# Fitting a minibinder to a TonB C-terminal domain

An exposed strand edge needs backbone hydrogen bonds, while the greasy side chains around it need shelter from water. This site on a TonB C-terminal domain-containing protein from Flavobacteriia posed both problems, with a helical surface beside the strand and an isoleucine-rich tail beyond it.

Target sequence: MILSEVDSFPVFEQIFFNKIKGHNESLLQAKLQQYIITNLNPKVLSLLKNETNYFLKIDISDSGKINFINTTITNKTVHEELKKVVESIEIKTPAKLSGNEVTVEIVLALEVKFQDIKIIK

Starting 69-residue minibinder: MSEEEEEEILEELKEKLKEIVKENAEEYKDGEVSPSLWFVKDNEGRMRAYLVVIDGNDIYIDRIELPEN

The two are predicted to dock like this:
């Protein structure tokens, strides 16, 4: 199932999703994106500078287990780190539909931007 | 370079980045939250990484420390 089909979104262990508040589909995806960006090993994160806009597919099972399914990223080191970071996310409550726990599949975009900035001193 | 001089440069980079993000954010729809990873290169060629979160009209920027090569 996808997030737009459920009655209740998955609940994460939440203290570490600062600055993004609320409980709709867009905000849940943003919390996941922020978590991934902030928890990647910085050495591996620097490898992302060579590509723009990555996609990840994950699922959160009806038992509350999060799984990394695949990514558009071909770099093996980045792929392995993304899997590790995604699978470190703790799920408190799975998604529900009509009172039943259900498995949901989520596609996440990781947006990468580049900017030159000149500082005049 | 002293730590105070480096901190001043880093703060100026952050403020200039915020201005650039704000100018580009005029294209965003209300009610959307958009996290992104930004790589910023300064005039000395130094690469820095930032988490940028656009939440409607609010922009949050946090620097991510990169290892030196």
């Amino acid at each position: 199932m996808i997030l737009s089909e459920v009655d209740s979104f998955p609940v994460f262990e939440q203290i570490f999703f600062n600055k993004i508040k609320g409980h709709n589909e867009s905000l849940l995806q943003a919390k996941l994106q922020q978590y991934i960006i902030t928890n990647l090993n910085p050495k591996v994160l620097s490898l992302l500078k060579n590509e723009t806009n990555y996609f990840l597919k994950i699922d959160i099972s009806d038992s509350g287990k999060i799984n990394f399914i695949n990514t558009t990223i071909t770099n093996k080191t980045v792929h392995e780190e993304l899997k590790k970071v995604v699978e470190s996310i703790e799920i408190k409550t799975p998604a529900k539909l009509s009172g039943n726990e259900v498995t949901v599949e989520i596609v996440l975009a990781l947006e990468v931007k580049f900017q030159d900035i000149k500082i005049i001193k | 370079m002293s730590e105070e001089e480096e901190e001043e440069i880093l703060e100026e980079l952050k403020e200039k980045l915020k201005e650039i993000v704000k100018e580009n954010a005029e294209e965003y729809k209300d009610g959307e939250v958009s996290p992104s990873l930004w790589f910023v290169k300064d005039n000395e060629g130094r690469m820095r990484a930032y988490l940028v979160v656009i939440d409607g009209n609010d922009i949050y920027i946090d620097r991510i420390e990169l290892p030196e090569n």

All structures and binding outcomes here were computed, not measured. Each mutant was made from, and compared with, the template, meaning the best design up to that point. Replacements were always in the binder.

## 1. Glu8 to Asp, Phe39 to Tyr, Leu66 to Phe

In silico, this mutant's affinity was on par with the template's. Tyr39 kept the strand pairing and added hydrogen bonds to the target backbone at Pro42 and Ser46, but left target Leu48 and Lys49. Phe66 settled against target Pro42 and Lys43, and position 8 stayed unengaged. Gains and losses may have cancelled, and the template stayed.

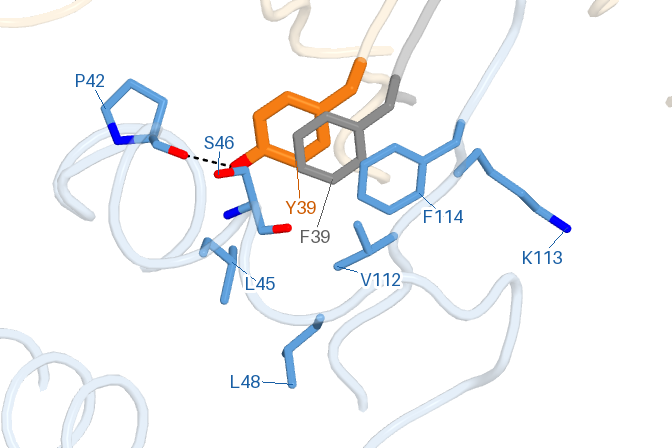
Phe39 to Tyr, with the old side chain gray, the new one orange, and target residues including Pro42, Ser46 and Phe114 blue. These views use one predicted model apiece and draw its polar contacts as dashes; the description keeps to bonds found in a majority of the models.

## 2. Pro35 to Phe, Glu44 to Asp, Leu51 to Ser

Against the template, this mutant was predicted to bind tighter. On the binder's first strand, Pro35 had covered target Ala30 and Gln33; Phe35 also reached Gln34, Ile37 and Leu110. On the neighboring strand, Ser51 traded leucine's packing for a hydrogen bond to target Gln34, perhaps making room for the ring. Asp44 made no lasting contact. All three replacements were carried forward.

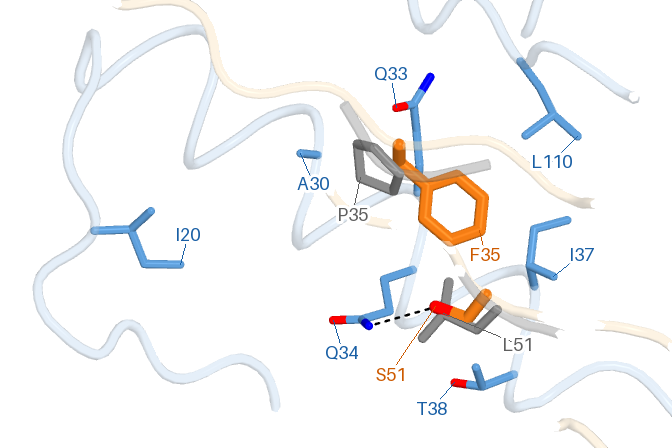
Pro35 to Phe and Leu51 to Ser, near target Gln34, Ile37 and Leu110.

## 3. Gly31 to Ser, Phe35 to Leu, Val53 to Tyr

With these replacements, the binder was expected to bind less tightly. Leu35 fell short of target Leu110, and binder Ser51 lost its hydrogen bond. Tyr53 met target Ala30, while Ser31 only grazed the surface. Leucine's shorter reach was a plausible cause, though not an isolated one.

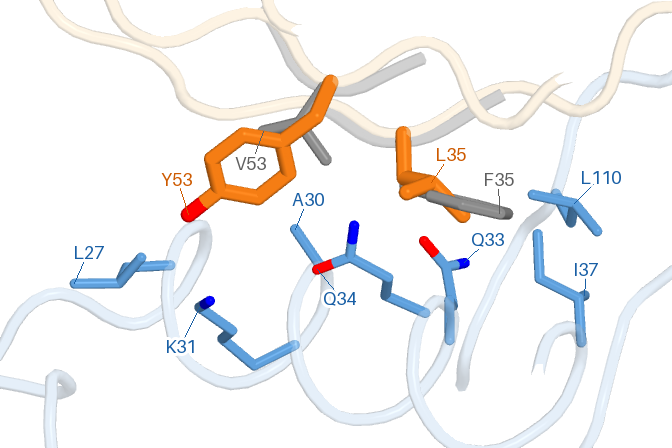
Phe35 to Leu and Val53 to Tyr, near target Ala30, Gln34 and Leu110.

## 4. Leu13 to Val, Val33 to Ser, Val40 to Leu

Computed affinity declined relative to the template. Ser33 kept its backbone hydrogen bond to target Ser26 but no longer covered Ala30. Leu40 added contact with target Gln115, yet binder helix positions 13, 17 and 20 all released target Ile117. Poorer nonpolar cover at either place could explain the decline.

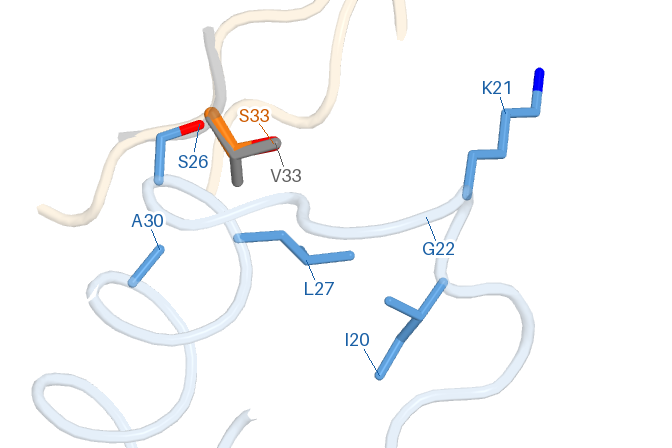
Val33 to Ser, beside target Ser26, Leu27 and Ala30.

## 5. Tyr28 to Gln, Asp44 to Trp, Val53 to Phe

Mutant and template were predicted to bind about equally. Trp44 reached target Ile119, Phe53 lay against target Ala30, Lys31 and Gln34, and position 28 remained uninvolved. The added packing may have been offset by losses at binder Val33, Ser51 and Ile64. The template was retained.

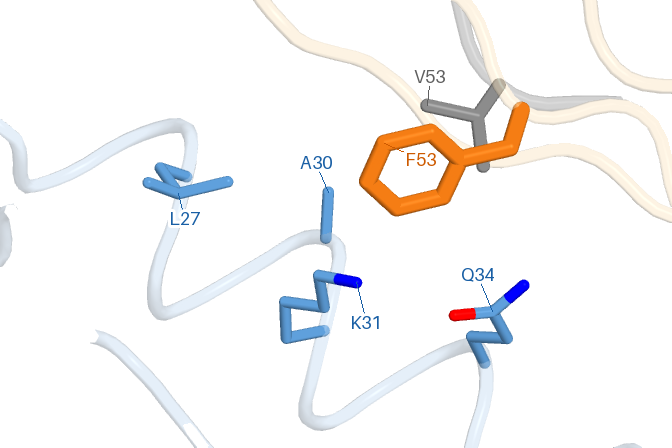
Val53 to Phe, beside target Ala30, Lys31 and Gln34.

## 6. Leu13 to Ile, Val33 to Leu, Phe39 to Asp

This binder was expected to bind far less tightly. It could not be placed reliably, so its contacts were unknown. Phe39 had sat among target Leu48, Lys49, Val112 and Phe114. Burying a carboxylate in such largely nonpolar surroundings is costly, making Asp39 a likelier cause than its conservative companions.

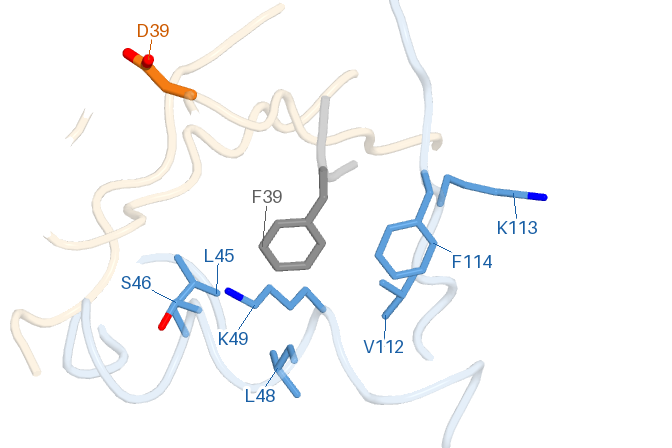
Phe39 to Asp, with the mutant laid onto the earlier design's pose, near target Leu48, Val112 and Phe114.

## 7. Leu13 to Phe, Lys16 to Arg, Val40 to Leu

In silico, affinity fell far below the template's. Leu13 and Lys16 had both rested on target Ile117 and Ile119. Phe13 found no stable partner and Arg16 merely brushed target Ile120, although Leu40 held target Gln115 and Ile117. The bulkier helix face apparently fitted the tail poorly.

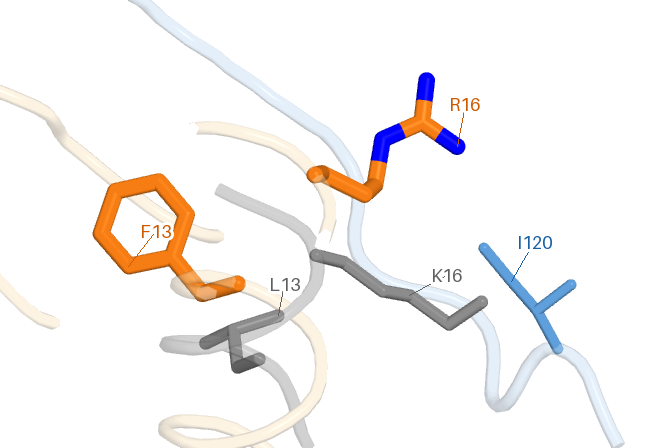
Lys16 to Arg and Leu13 to Phe near target Ile120, with the old binder laid onto the new pose.

## 8. Leu13 to Trp, Ile20 to Glu, Lys41 to Asn

Compared with the template, modelled binding was weaker. Trp13 moved from target Ile117 and Ile119 to Ile120, and Glu20 gave up isoleucine's hold on target Gln115 and Ile117. Asn41 preserved the backbone pairing and touched target Phe114, which pointed toward the helix replacements as the trouble.

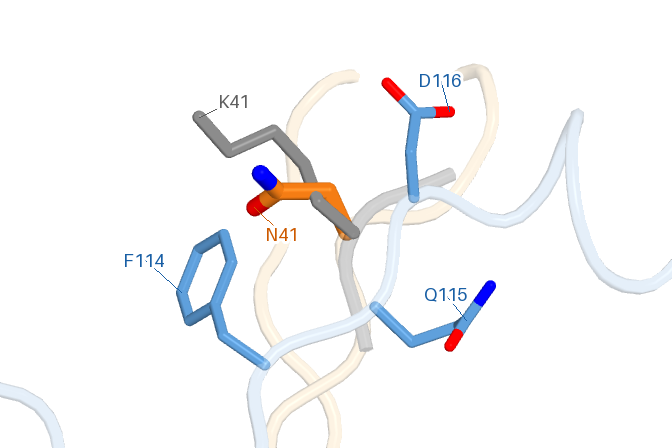
Lys41 to Asn, alongside target Phe114, Gln115 and Asp116.

## 9. Lys16 to Gln, Gly31 to Pro, Ser51 to Met

These replacements were expected to loosen binding. Gln16 kept target Ile117 but lost Ile119, perhaps for want of lysine's long hydrocarbon stem. Met51 exchanged the hydrogen bond to target Gln34 for packing against Gln34 and Ile37. Pro31 stayed clear of the target, and binder Val33, Leu37 and Ile64 each lost some contact.

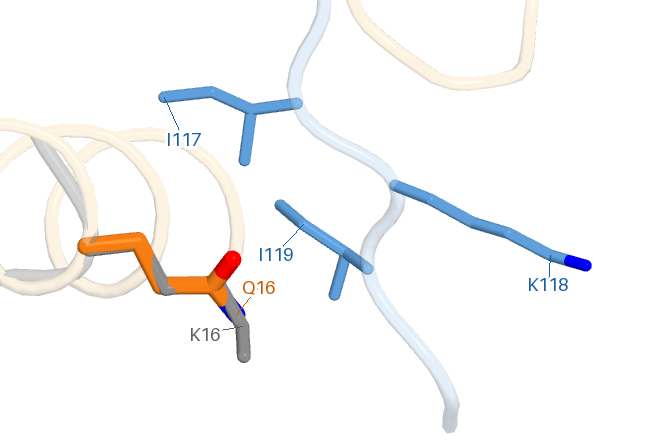
Lys16 to Gln, near target Ile117, Lys118 and Ile119.

## 10. Glu12 to Arg, Leu37 to Met, Ile64 to Phe

Computed affinity dropped steeply from the template's. Met37 kept the strand pairing but lost target Leu48, while Phe64 retained isoleucine's partners. Arg12 hydrogen-bonded to the backbone of target Lys118, and tail contacts shifted from binder Leu13 and Lys16 toward Glu5, Glu8 and Ile9. These changes did not readily explain so large a drop.

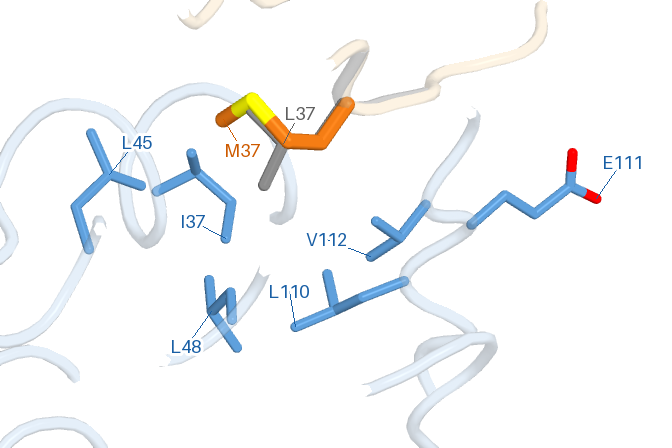
Leu37 to Met, among target Ile37, Leu45 and Leu48.

## 11. Leu17 to Val, Ile20 to His, Leu37 to Asn

Against the template, this mutant was predicted to bind much more weakly. No dependable complex emerged. Binder Leu37 had nestled among target Ile37, Leu45 and Leu48, whose side chains could not satisfy a polar amide. Leu17 and Ile20 had both covered target Ile117, so all three replacements may have contributed.

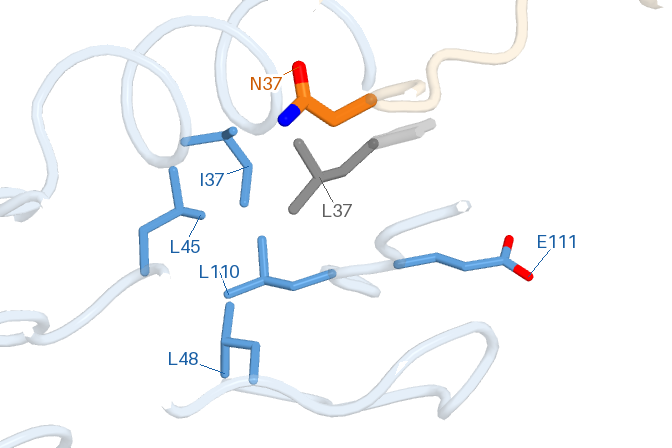
Leu37 to Asn, with target Ile37, Leu45 and Leu48.

## 12. Glu12 to Gln, Leu13 to Gln, Lys16 to Phe

With this set, the binder was expected to hold less tightly. Both glutamines disengaged from the tail, and Phe16 touched only target Ile117. None of these positions still covered target Ile119, a probable source of the loss.

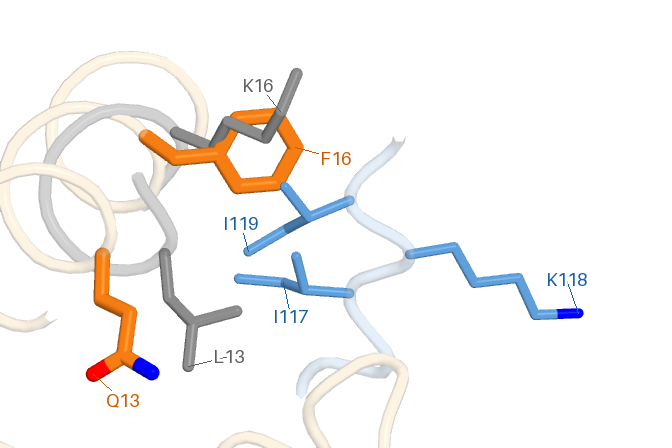
Lys16 to Phe and Leu13 to Gln, near target Ile117 and Ile119.

## 13. Glu8 to Gln, Glu12 to Lys, Glu27 to Lys

In silico, affinity improved over the template. Where Glu8 had been idle, Gln8 lay against target Ile119 and Ile120 and hydrogen-bonded to the latter's backbone. Lys12 moved from target Ile119 to Ile117 and bonded to the backbone of target Lys118. Binder Glu5 gained a salt bridge to target Lys121, while Leu13 and Lys16 largely let go.

Lys27 made no lasting contact, though reduced negative charge may have suited the lysine-bearing tail. Mutant 10 had shifted similarly along the helix, so the shift alone guaranteed nothing. All three replacements entered the template.

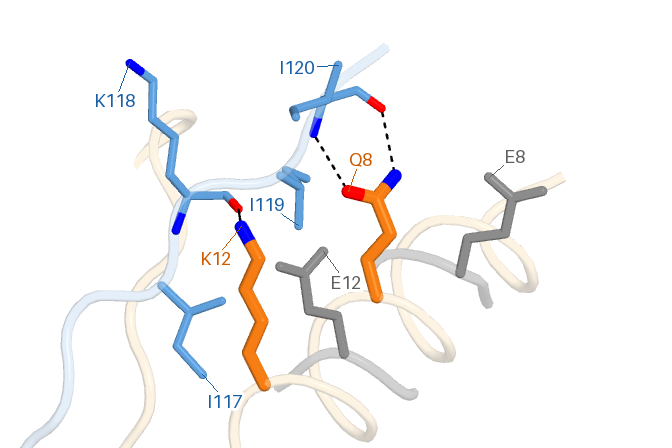
Glu12 to Lys and Glu8 to Gln along target Ile117 through Ile120, with the old binder laid onto the new pose.

## 14. Leu37 to His, Trp38 to Met, Glu65 to Asp

Relative to the new template, predicted binding was far weaker. The mutant's placement was uncertain. His37 put a polar ring where leucine had met aliphatic side chains, and Met38 removed the indole that had lain across target Lys113 and Gln115. Either seemed more consequential than replacing Glu65, which had only skimmed target Pro42.

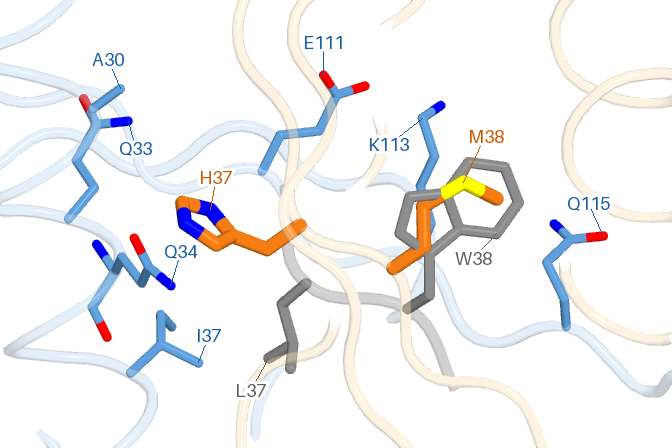
Leu37 to His and Trp38 to Met, with target Ile37, Lys113 and Gln115.

## 15. Lys16 to Thr, Phe35 to Asn, Leu37 to Glu

This binder was expected to bind much less tightly. Modelling gave no trustworthy arrangement. Lys16 had been marginal, but Phe35 and Leu37 had jointly covered target Ile37 and its neighbors. An amide and a carboxylate were probably poor partners for that greasy patch.

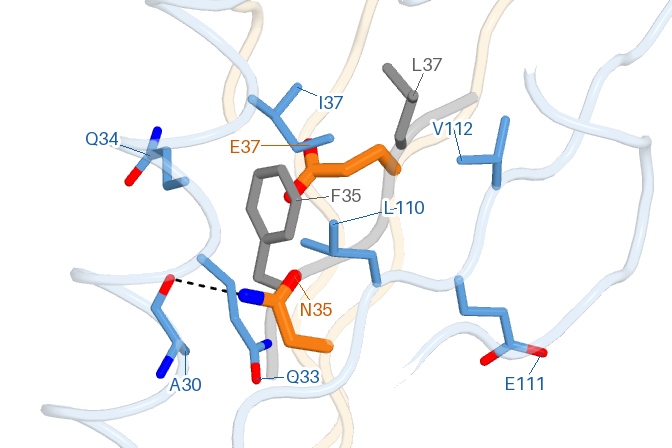
Leu37 to Glu and Phe35 to Asn, with target Ala30, Ile37 and Leu110.

## 16. Leu13 to Met, Glu32 to Gln, Leu66 to Val

Computed affinity roughly matched the template's. Positions 13 and 32 stayed at the fringe, Val66 kept target Leu45 but lost Ser46, and binder Lys16 gained a hydrogen bond to target Gln115. These peripheral changes appeared tolerable but were not carried forward.

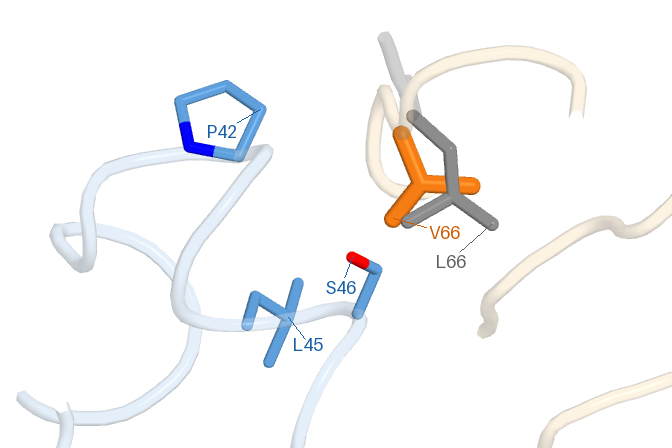
Leu66 to Val, beside target Pro42, Leu45 and Ser46.

## 17. Leu13 to Val, Trp38 to Tyr, Pro67 to Val

Against the template, this mutant was predicted to bind more weakly. Tyr38 retained target Lys113 but lost Gln115, while Val67 kept proline's partners. Val13 engaged target Ile117 and Ile119 as binder Glu5 and Gln8 released Ile119 and Glu5 lost its salt bridge. Either the smaller ring or the rearranged tail contacts could have been responsible.

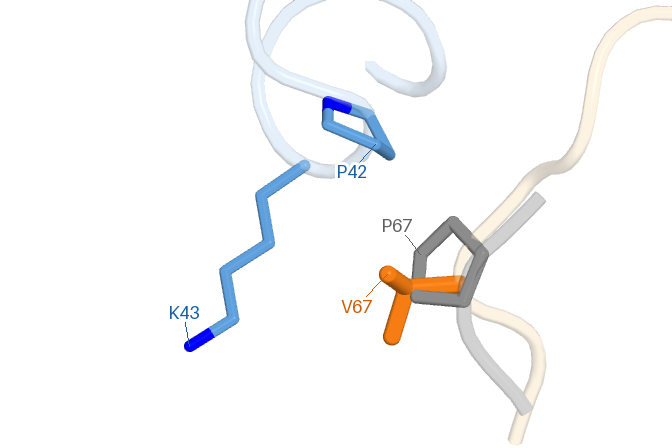
Pro67 to Val, beside target Pro42 and Lys43.

## What this target wants

Mutant 13 was the best design by prediction, combining its Gln8, Lys12 and Lys27 with Phe35, Asp44 and Ser51 from mutant 2.

Final sequence: MSEEEEEQILEKLKEKLKEIVKENAEKYKDGEVSFSLWFVKDNDGRMRAYSVVIDGNDIYIDRIELPEN

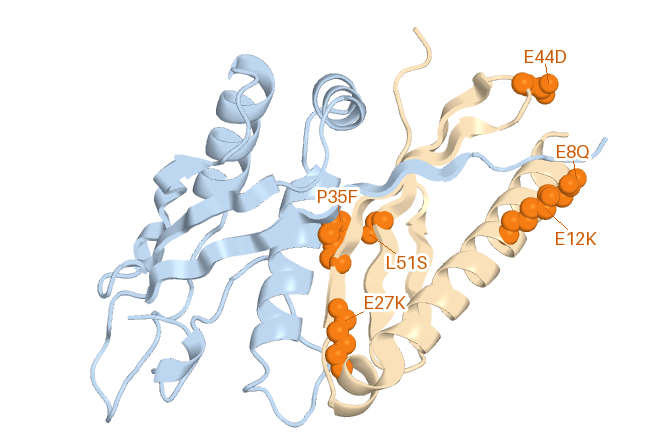
The final complex, with the target pale blue, the binder pale orange and side chains that differ from the start as orange spheres.

The predictions favored a binder strand whose positions 37, 39 and 41 paired with the target backbone from Glu111 to Ile117, supported by hydrophobic side chains. These were Phe35 reaching target Leu110, Leu37 against the target's helices, Trp38 across its strand, and an aromatic ring at 39. Nearby, a small polar Ser51 accompanied Phe35. Along the target's tail, the preferred helix covered Ile117 and Ile119, offered hydrogen bond donors at 8 and 12, and placed Glu5 against target Lys121.

Because replacements came in groups, these individual preferences remain inferences. The predictions most clearly disfavored mutants with polar or charged residues in place of Phe35, Leu37 or Phe39, and also those whose helix loosened its cover of the tail's isoleucines. Extra bulk at the rim brought no predicted advantage.